A binder for this bacterial acyltransferase had to cover a helical surface of leucine, isoleucine and phenylalanine side chains, with lysines and a tyrosine among and beside them. The chemical problem was to shield the nonpolar groups from water while leaving the charged and polar ones either solvated or suitably paired. All structures and effects on binding described here were predicted by computation, and none was measured.

Target sequence: MKKIILIIIKSINKILYSNYDVENSVHSQIVILKHGFFQKILGFNRHVPWPVHYSSTVAPCAKIDPGTRTPGLGKNCHIDARNGIVFGKNVWIGPGVKIISMNHNLNNYHNYIKANPIEIGDNCWLGADSIILSEVKLAEHTIVAAGAIVTKSFPEGNIVIGGNPAKIIKELPLYKNQND

Starting binder: GRSDRNMAEARAMMVRFMEAGERKREQRQQRRNADGDHGDDDDDEDDEIEDLIDLLKGMLVVLRLLLQ

Modelled complex:
């Protein structure tokens, strides 16, 4: 009975998300169905190919490489990818995170500044309500403490950064994968 | 028009179902913290079934509203 219900839900999810790998998702089929109903039936974030929370904004999704997870599934995220955002593998994003790739000309706000994309490396964890600004590159296994304002790149890897502006507050050992 | 009002009501109602479900999960976690048990897989399976039933109930209510 339980297996049959999950097979049915998976089939529905494949219809709801034609451009997302429902079969190999890191999320349960029930989670995918829940967000798929909001996105595809109720029209919240309809054009985003992967599951996102109804309260989050994720645009333009064409300029996002989501990596292996689903950016914007946390509540109240704001992901502005107008200059591109690249997520690596196993990136975790807390609720309320803002990732803002766009800047405006300081002397004419109607002019947008072309900038390099934001890059978030493998196994990064963006803590709740943190803010990542344009052109920031975070190396692998960088933990951004809750509420941090990240104004510059951190190439070190295996660190915790925090504060406003964010600074290194701790070094970490290497990330340990569970399924090596 | 009428279909726009129904969609607006459906969206609001589904948001309320989601918020109620979140409160339910928070209460389950608080009980587990008081018992000193974190992340028990058996509790996760029962929680998944309860969450699915609640989701289906909410979806049915919302779909009935959209069909009015």

The binder was a 68-residue miniprotein with two helices joined by an acidic loop. From its first helix, M7, R11, M14, V15 and M18 lay across the target's K34, F37, F38, L42, F44 and Y54. From its second, L52, L55, M59, V62 and L63 covered the target's I9, I30, L33, K34 and F37. The binder's E22 and E45 formed salt bridges with the target's K75 and K2, respectively. At each step a script edited the parent sequence, meaning the best design so far, and the variant was compared with that parent.

## Step 1: M14F

With M14F, predicted binding was stronger. The methionine, on the binder's first helix, had rested against the target's F37, F38 and L42, and the phenylalanine kept the same partners. A broad, rigid ring probably filled this aromatic patch better than a flexible chain did. The binder's M18 lost contact with the target's Y54, but the net effect was favorable, and F14 entered the parent sequence.

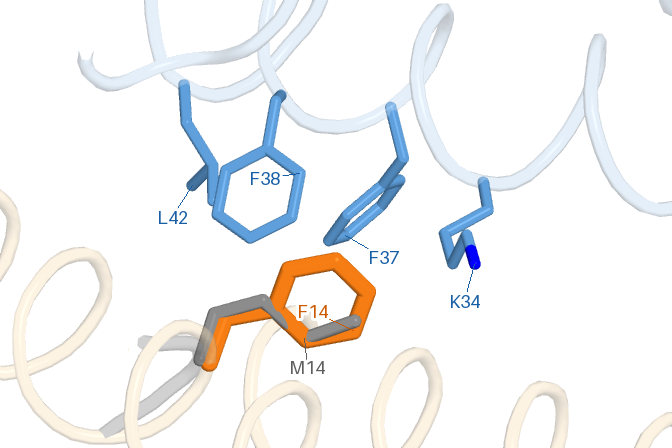
M14F beside the target's K34, F37, F38 and L42, with the old side chain in gray, the new one in orange and target residues in blue. Throughout, dashed lines are the polar contacts of just the one model drawn; the discussion ignores those that don't recur across predictions.

## Step 2: F14L/E45I/L66H

F14L/E45I/L66H was predicted to destabilize the complex severely. No reliable bound arrangement emerged, so only the old contacts could be read. Leucine removed the ring that had met the target's F37, F38 and L42. On the second helix, isoleucine could not replace E45's salt bridge to the target's K2, and histidine put a polar group where L66 had grazed the target's I41 and L42. Any of these could have contributed, and none was kept.

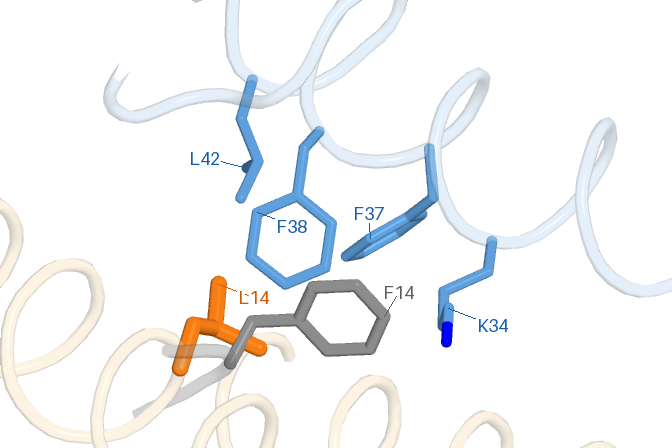
F14L with the target's K34, F37, F38 and L42.

## Step 3: M7H/E19D/E45H

Predicted binding was weaker for M7H/E19D/E45H. M7 had leaned on the target's L42, whereas H7 found no lasting partner, and H45 made a hydrogen bond to the target's K2 in place of a salt bridge. There were gains too: D19 hydrogen-bonded to the target's Y54, which E19 had only brushed, while the binder's E22 and E48 reached the target's H53 and I30, respectively. The lost nonpolar contact and charge pair may have outweighed these additions. The parent stayed as it was.

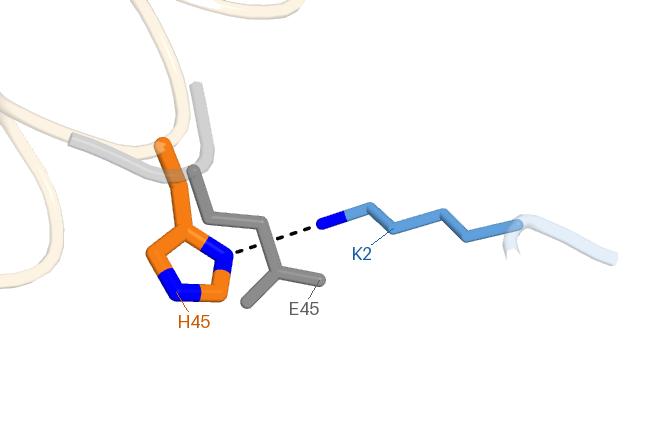
E45H next to the target's K2.

## Step 4: E19N

E19N left predicted binding essentially unchanged. Both glutamate and asparagine made only glancing contact with the target's Y54, suggesting that the charge at this first-helix position contributed little in this parent. E19 was retained.

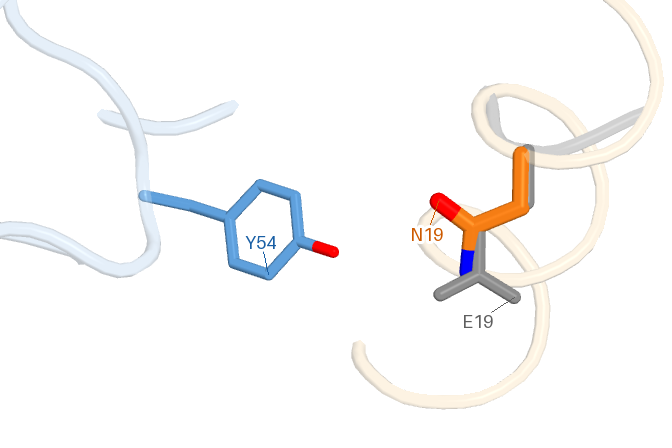
E19N near the target's Y54.

## Step 5: A12Q

A12Q made no appreciable difference to predicted binding. Position 12 adjoined the interface residue R11 on the binder's first helix, but neighbors in a helix point about a hundred degrees apart, and neither alanine nor glutamine engaged the target. The edit was not carried forward.

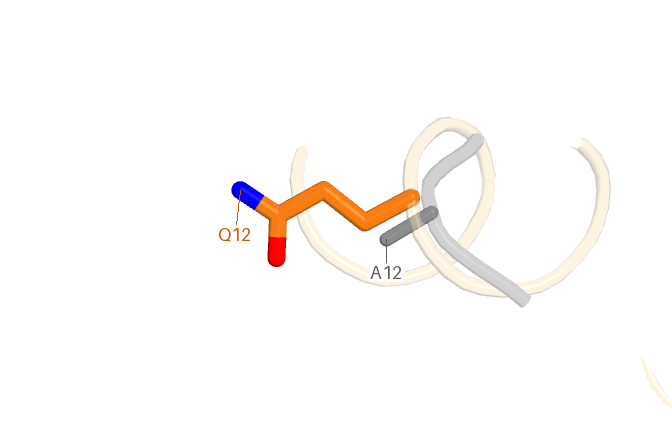
A12Q, with no target residue close enough to be drawn.

## Step 6: L63Y

L63Y was predicted to destabilize the complex. Near the end of the binder's second helix, leucine had sat against the target's F37, and tyrosine did not maintain that contact. Its longer, stiffer side chain with a polar tip apparently fitted this spot poorly, even though the binder's F14 had suited another spot beside the same target ring. A new hydrogen bond from the binder's E19 to the target's Y54 did not compensate, and L63 stayed.

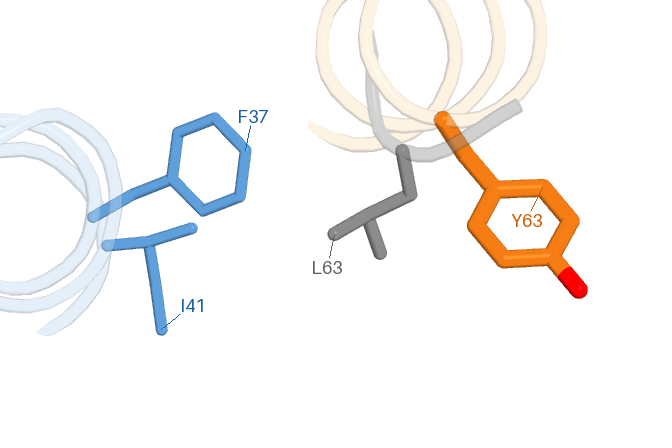
L63Y with the target's F37 and I41.

## Step 7: N33R/D35E/D46E

N33R/D35E/D46E gave stronger predicted binding. None of these positions, two late in the first helix and one early in the second, held a contact with the target before or after. Arginine and glutamate favor helices more than asparagine and aspartate do, so the edits may have steadied the binder's fold.

Elsewhere, the binder's E19 gained a hydrogen bond to the target's Y54, its R25 no longer sat close to the like-charged target K34, and its L52 lost touch with the target's I9. Relief of that repulsion could have helped, though no individual edit could be credited. All three joined the parent sequence.

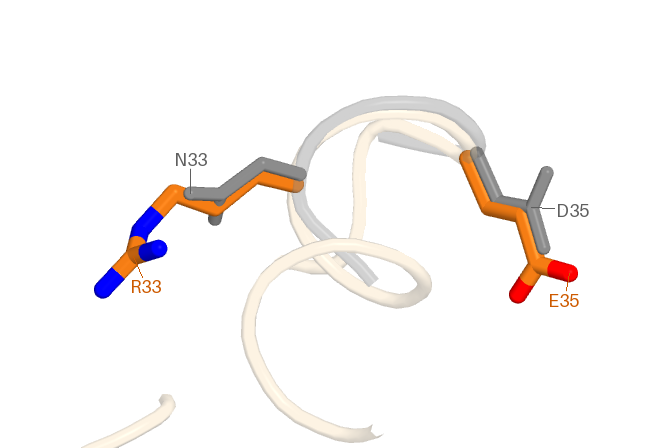
N33R and D35E, with no target residue within drawing range.

## Step 8: G1S/D47N/L67A

With G1S/D47N/L67A, predicted binding weakened. The edits lay at the binder's N-terminus and toward either end of its second helix, and neither the old nor the new residues had stable target contacts. The shifts of the previous step were nevertheless reversed: the binder's R25 again approached the target's K34, the E19 bond to the target's Y54 disappeared, and L52 regained the target's I9. This was consistent with a cost for crowding positive charges, although how the edits caused it was unclear. They were discarded.

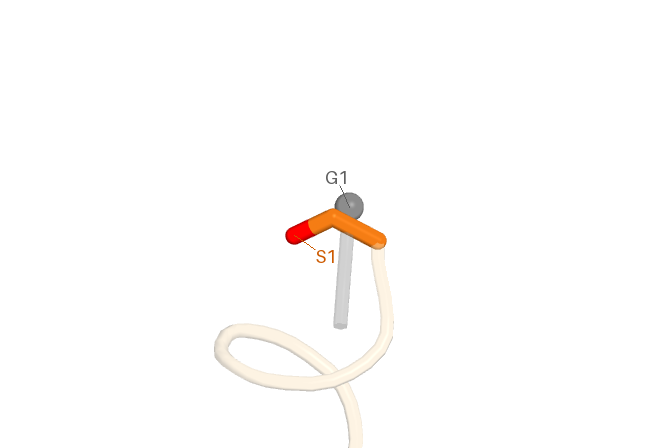
G1S, with no target residue near enough to show.

## Step 9: E22D/K24R/D37G/L60T

E22D/K24R/D37G/L60T was predicted to stabilize the complex. Of the edited positions, only 22 on the first helix touched the target. Glutamate there had formed a salt bridge with the target's K75, while the shorter aspartate only skimmed the target's K34 in this model. K24R in the same helix, D37G in the binder's loop and L60T in its second helix might have acted through the fold, but the contacts did not explain the gain. The four edits were carried forward together.

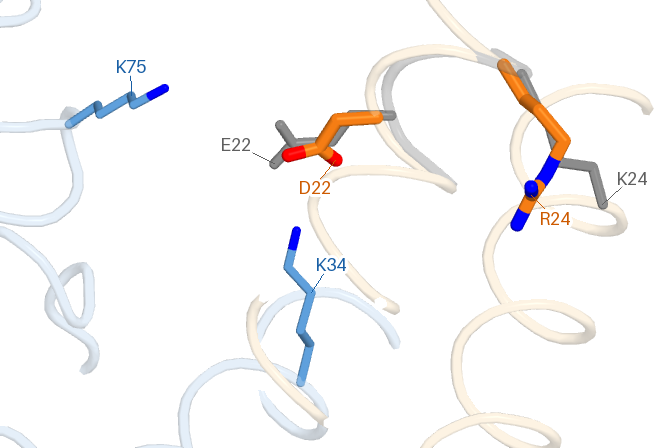
E22D and K24R with the target's K34 and K75.

## Step 10: G21A

Predicted binding held about level with G21A. Neither residue at this first-helix position contacted the target. Alanine usually supports a helix better than glycine, but no benefit showed here, and the binder's V15 lost its contact with the target's F38. The parent kept G21.

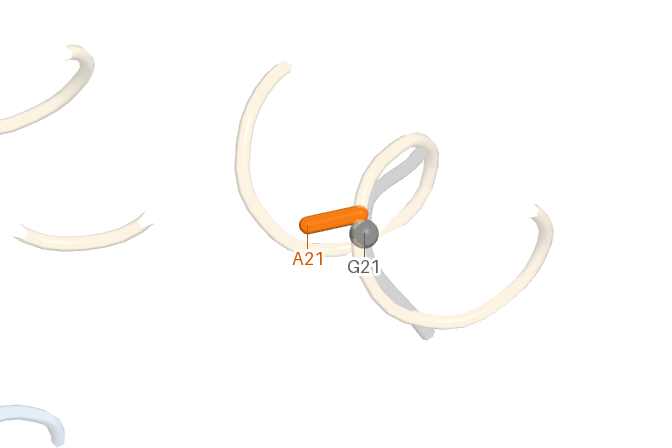
G21A, with no target residue close enough to appear.

## Step 11: L52R

L52R led to weaker predicted binding. Leucine on the second helix had lain against the target's I30, and arginine still did. However, it brought a positive charge to a nonpolar patch on a lysine-rich target, which was a likely cost. The binder's E48 also lost a salt bridge to the target's K2, and its V15 slipped off the target's F38. L52 remained in the parent.

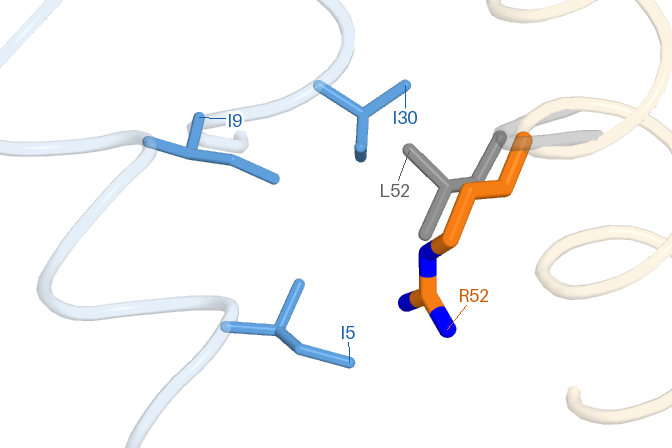
L52R among the target's I5, I9 and I30.

## Step 12: F14I/M18Q/L55D

For F14I/M18Q/L55D, predicted binding was far weaker, and the binder could not be placed on the target with confidence. In the parent, F14 had covered the target's F37, F38 and L42, M18 its K34 and F38, and L55 its L33 and K34. The edits replaced the ring with a smaller, branched side chain and made the other two positions polar or charged. Aspartate might seem a match for K34, but L55 had offered nonpolar contact, which suits the hydrocarbon stem of a lysine. The combined loss of nonpolar surface probably undid the interface, and the variant was dropped.

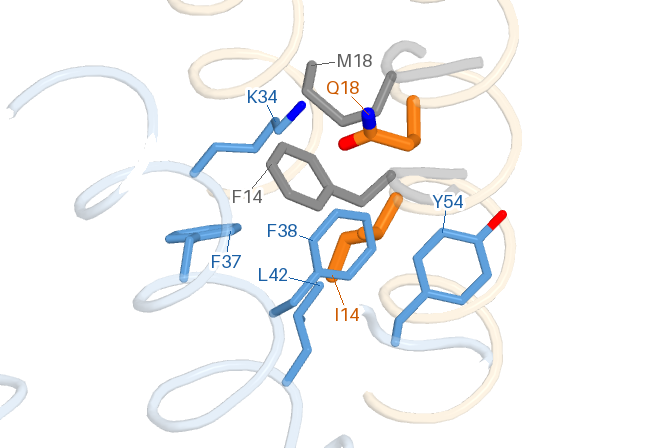
F14I and M18Q, laid onto the earlier design's pose, with the target's K34, F37, F38, L42 and Y54.

## Step 13: R11T/M18Y/E45F/L55N

A large predicted destabilization followed R11T/M18Y/E45F/L55N, again with no dependable model of the complex. The binder's R11 had hydrogen-bonded to the backbone of the target's L42 and lain along L42 and F44, a reach that threonine lacked. Tyrosine added bulk where M18 had fitted against the target's K34 and F38, and asparagine removed L55's nonpolar cover of the target's L33 and K34. E45 had by then only grazed the target's K2.

This step and the previous one both altered M18 and L55, which suggested that those positions mattered without isolating either. The parent was unchanged.

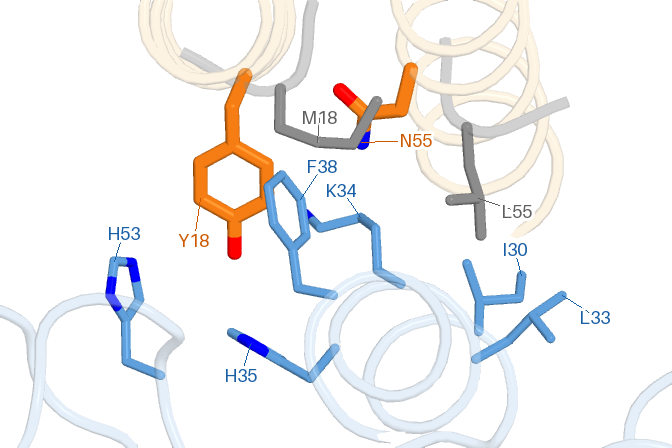
M18Y and L55N with the target's I30, L33, K34, H35, F38 and H53.

## Step 14: V62A

Predicted binding became stronger with V62A. Valine on the second helix had touched the target's F37, and alanine preserved that contact with less bulk. The smaller side chain may have let the helix settle more comfortably against the ring, and alanine is also a better helix former than valine. A62 was adopted into the parent sequence.

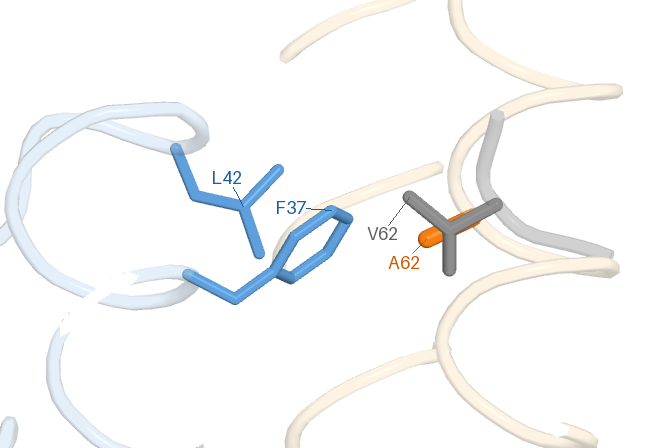
V62A beside the target's F37 and L42.

## Step 15: A12E

A12E was predicted neither to stabilize nor to destabilize the complex appreciably. Like glutamine earlier, glutamate at this first-helix position made no sustained contact with the target, so the added negative charge had no lysine to pair with there. The parent kept A12.

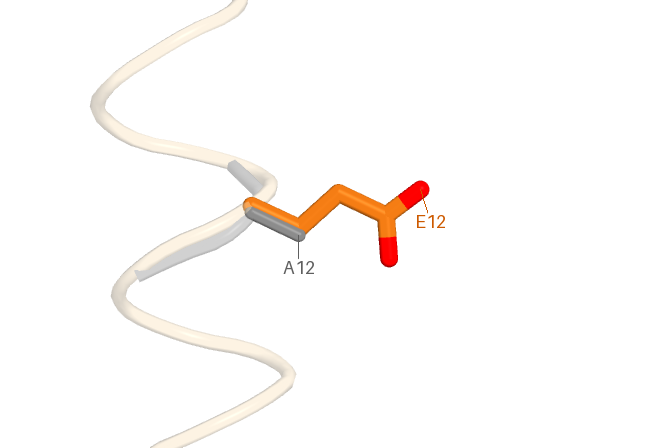
A12E, with no target residue near enough to be drawn.

## The resulting design and what the target favors

The best design came from step 14 and carried M14F/E22D/K24R/N33R/D35E/D37G/D46E/L60T/V62A. Its predicted binding was much stronger than that of the starting binder, and its interface was modelled with confidence. In this model the binder's D22 formed salt bridges with the target's K34 and K75, which had not been seen when the edit was introduced.

Final binder: GRSDRNMAEARAMFVRFMEAGDRRREQRQQRRRAEGGHGDDDDDEEDEIEDLIDLLKGMTVALRLLLQ

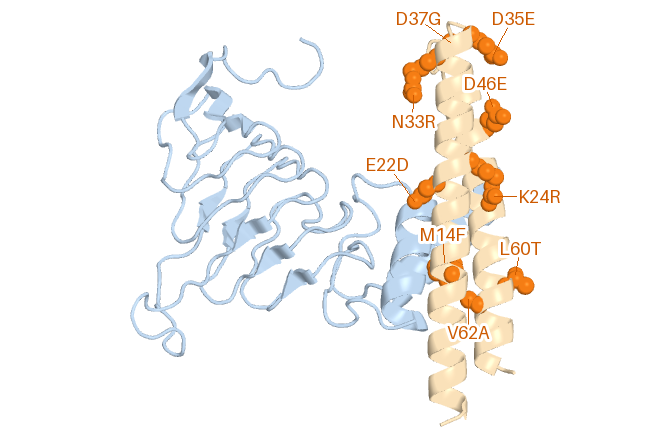
The whole final complex, with the target in pale blue, the binder in pale orange and side chains that differ from the start as orange spheres.

The predictions favored a continuous nonpolar face over the target's I30, L33, F37, F38 and L42, with side-chain size matched to each spot. Around the target's F37, that meant an aromatic ring at binder position 14, a small residue at 62 and leucine rather than tyrosine at 63. Leucine was preferred to arginine at 52. The binder's M7, V15, M18, L55 and M59 completed the face, although none was tested alone.

At the rim, the favored design used the binder's R11 to reach the backbone of the target's L42, D22 to pair with the target's lysines, and E19 to bond with the target's Y54. That last bond also appeared in a variant with weaker predicted binding, so it was not sufficient by itself. Position 12 tolerated polar and acidic side chains, while grouped edits away from the interface shifted predicted binding in either direction. The predictions argued against polar or charged replacements within the nonpolar face, against combinations that removed the ring at 14 and, more tentatively, against positive charge near the target's K34.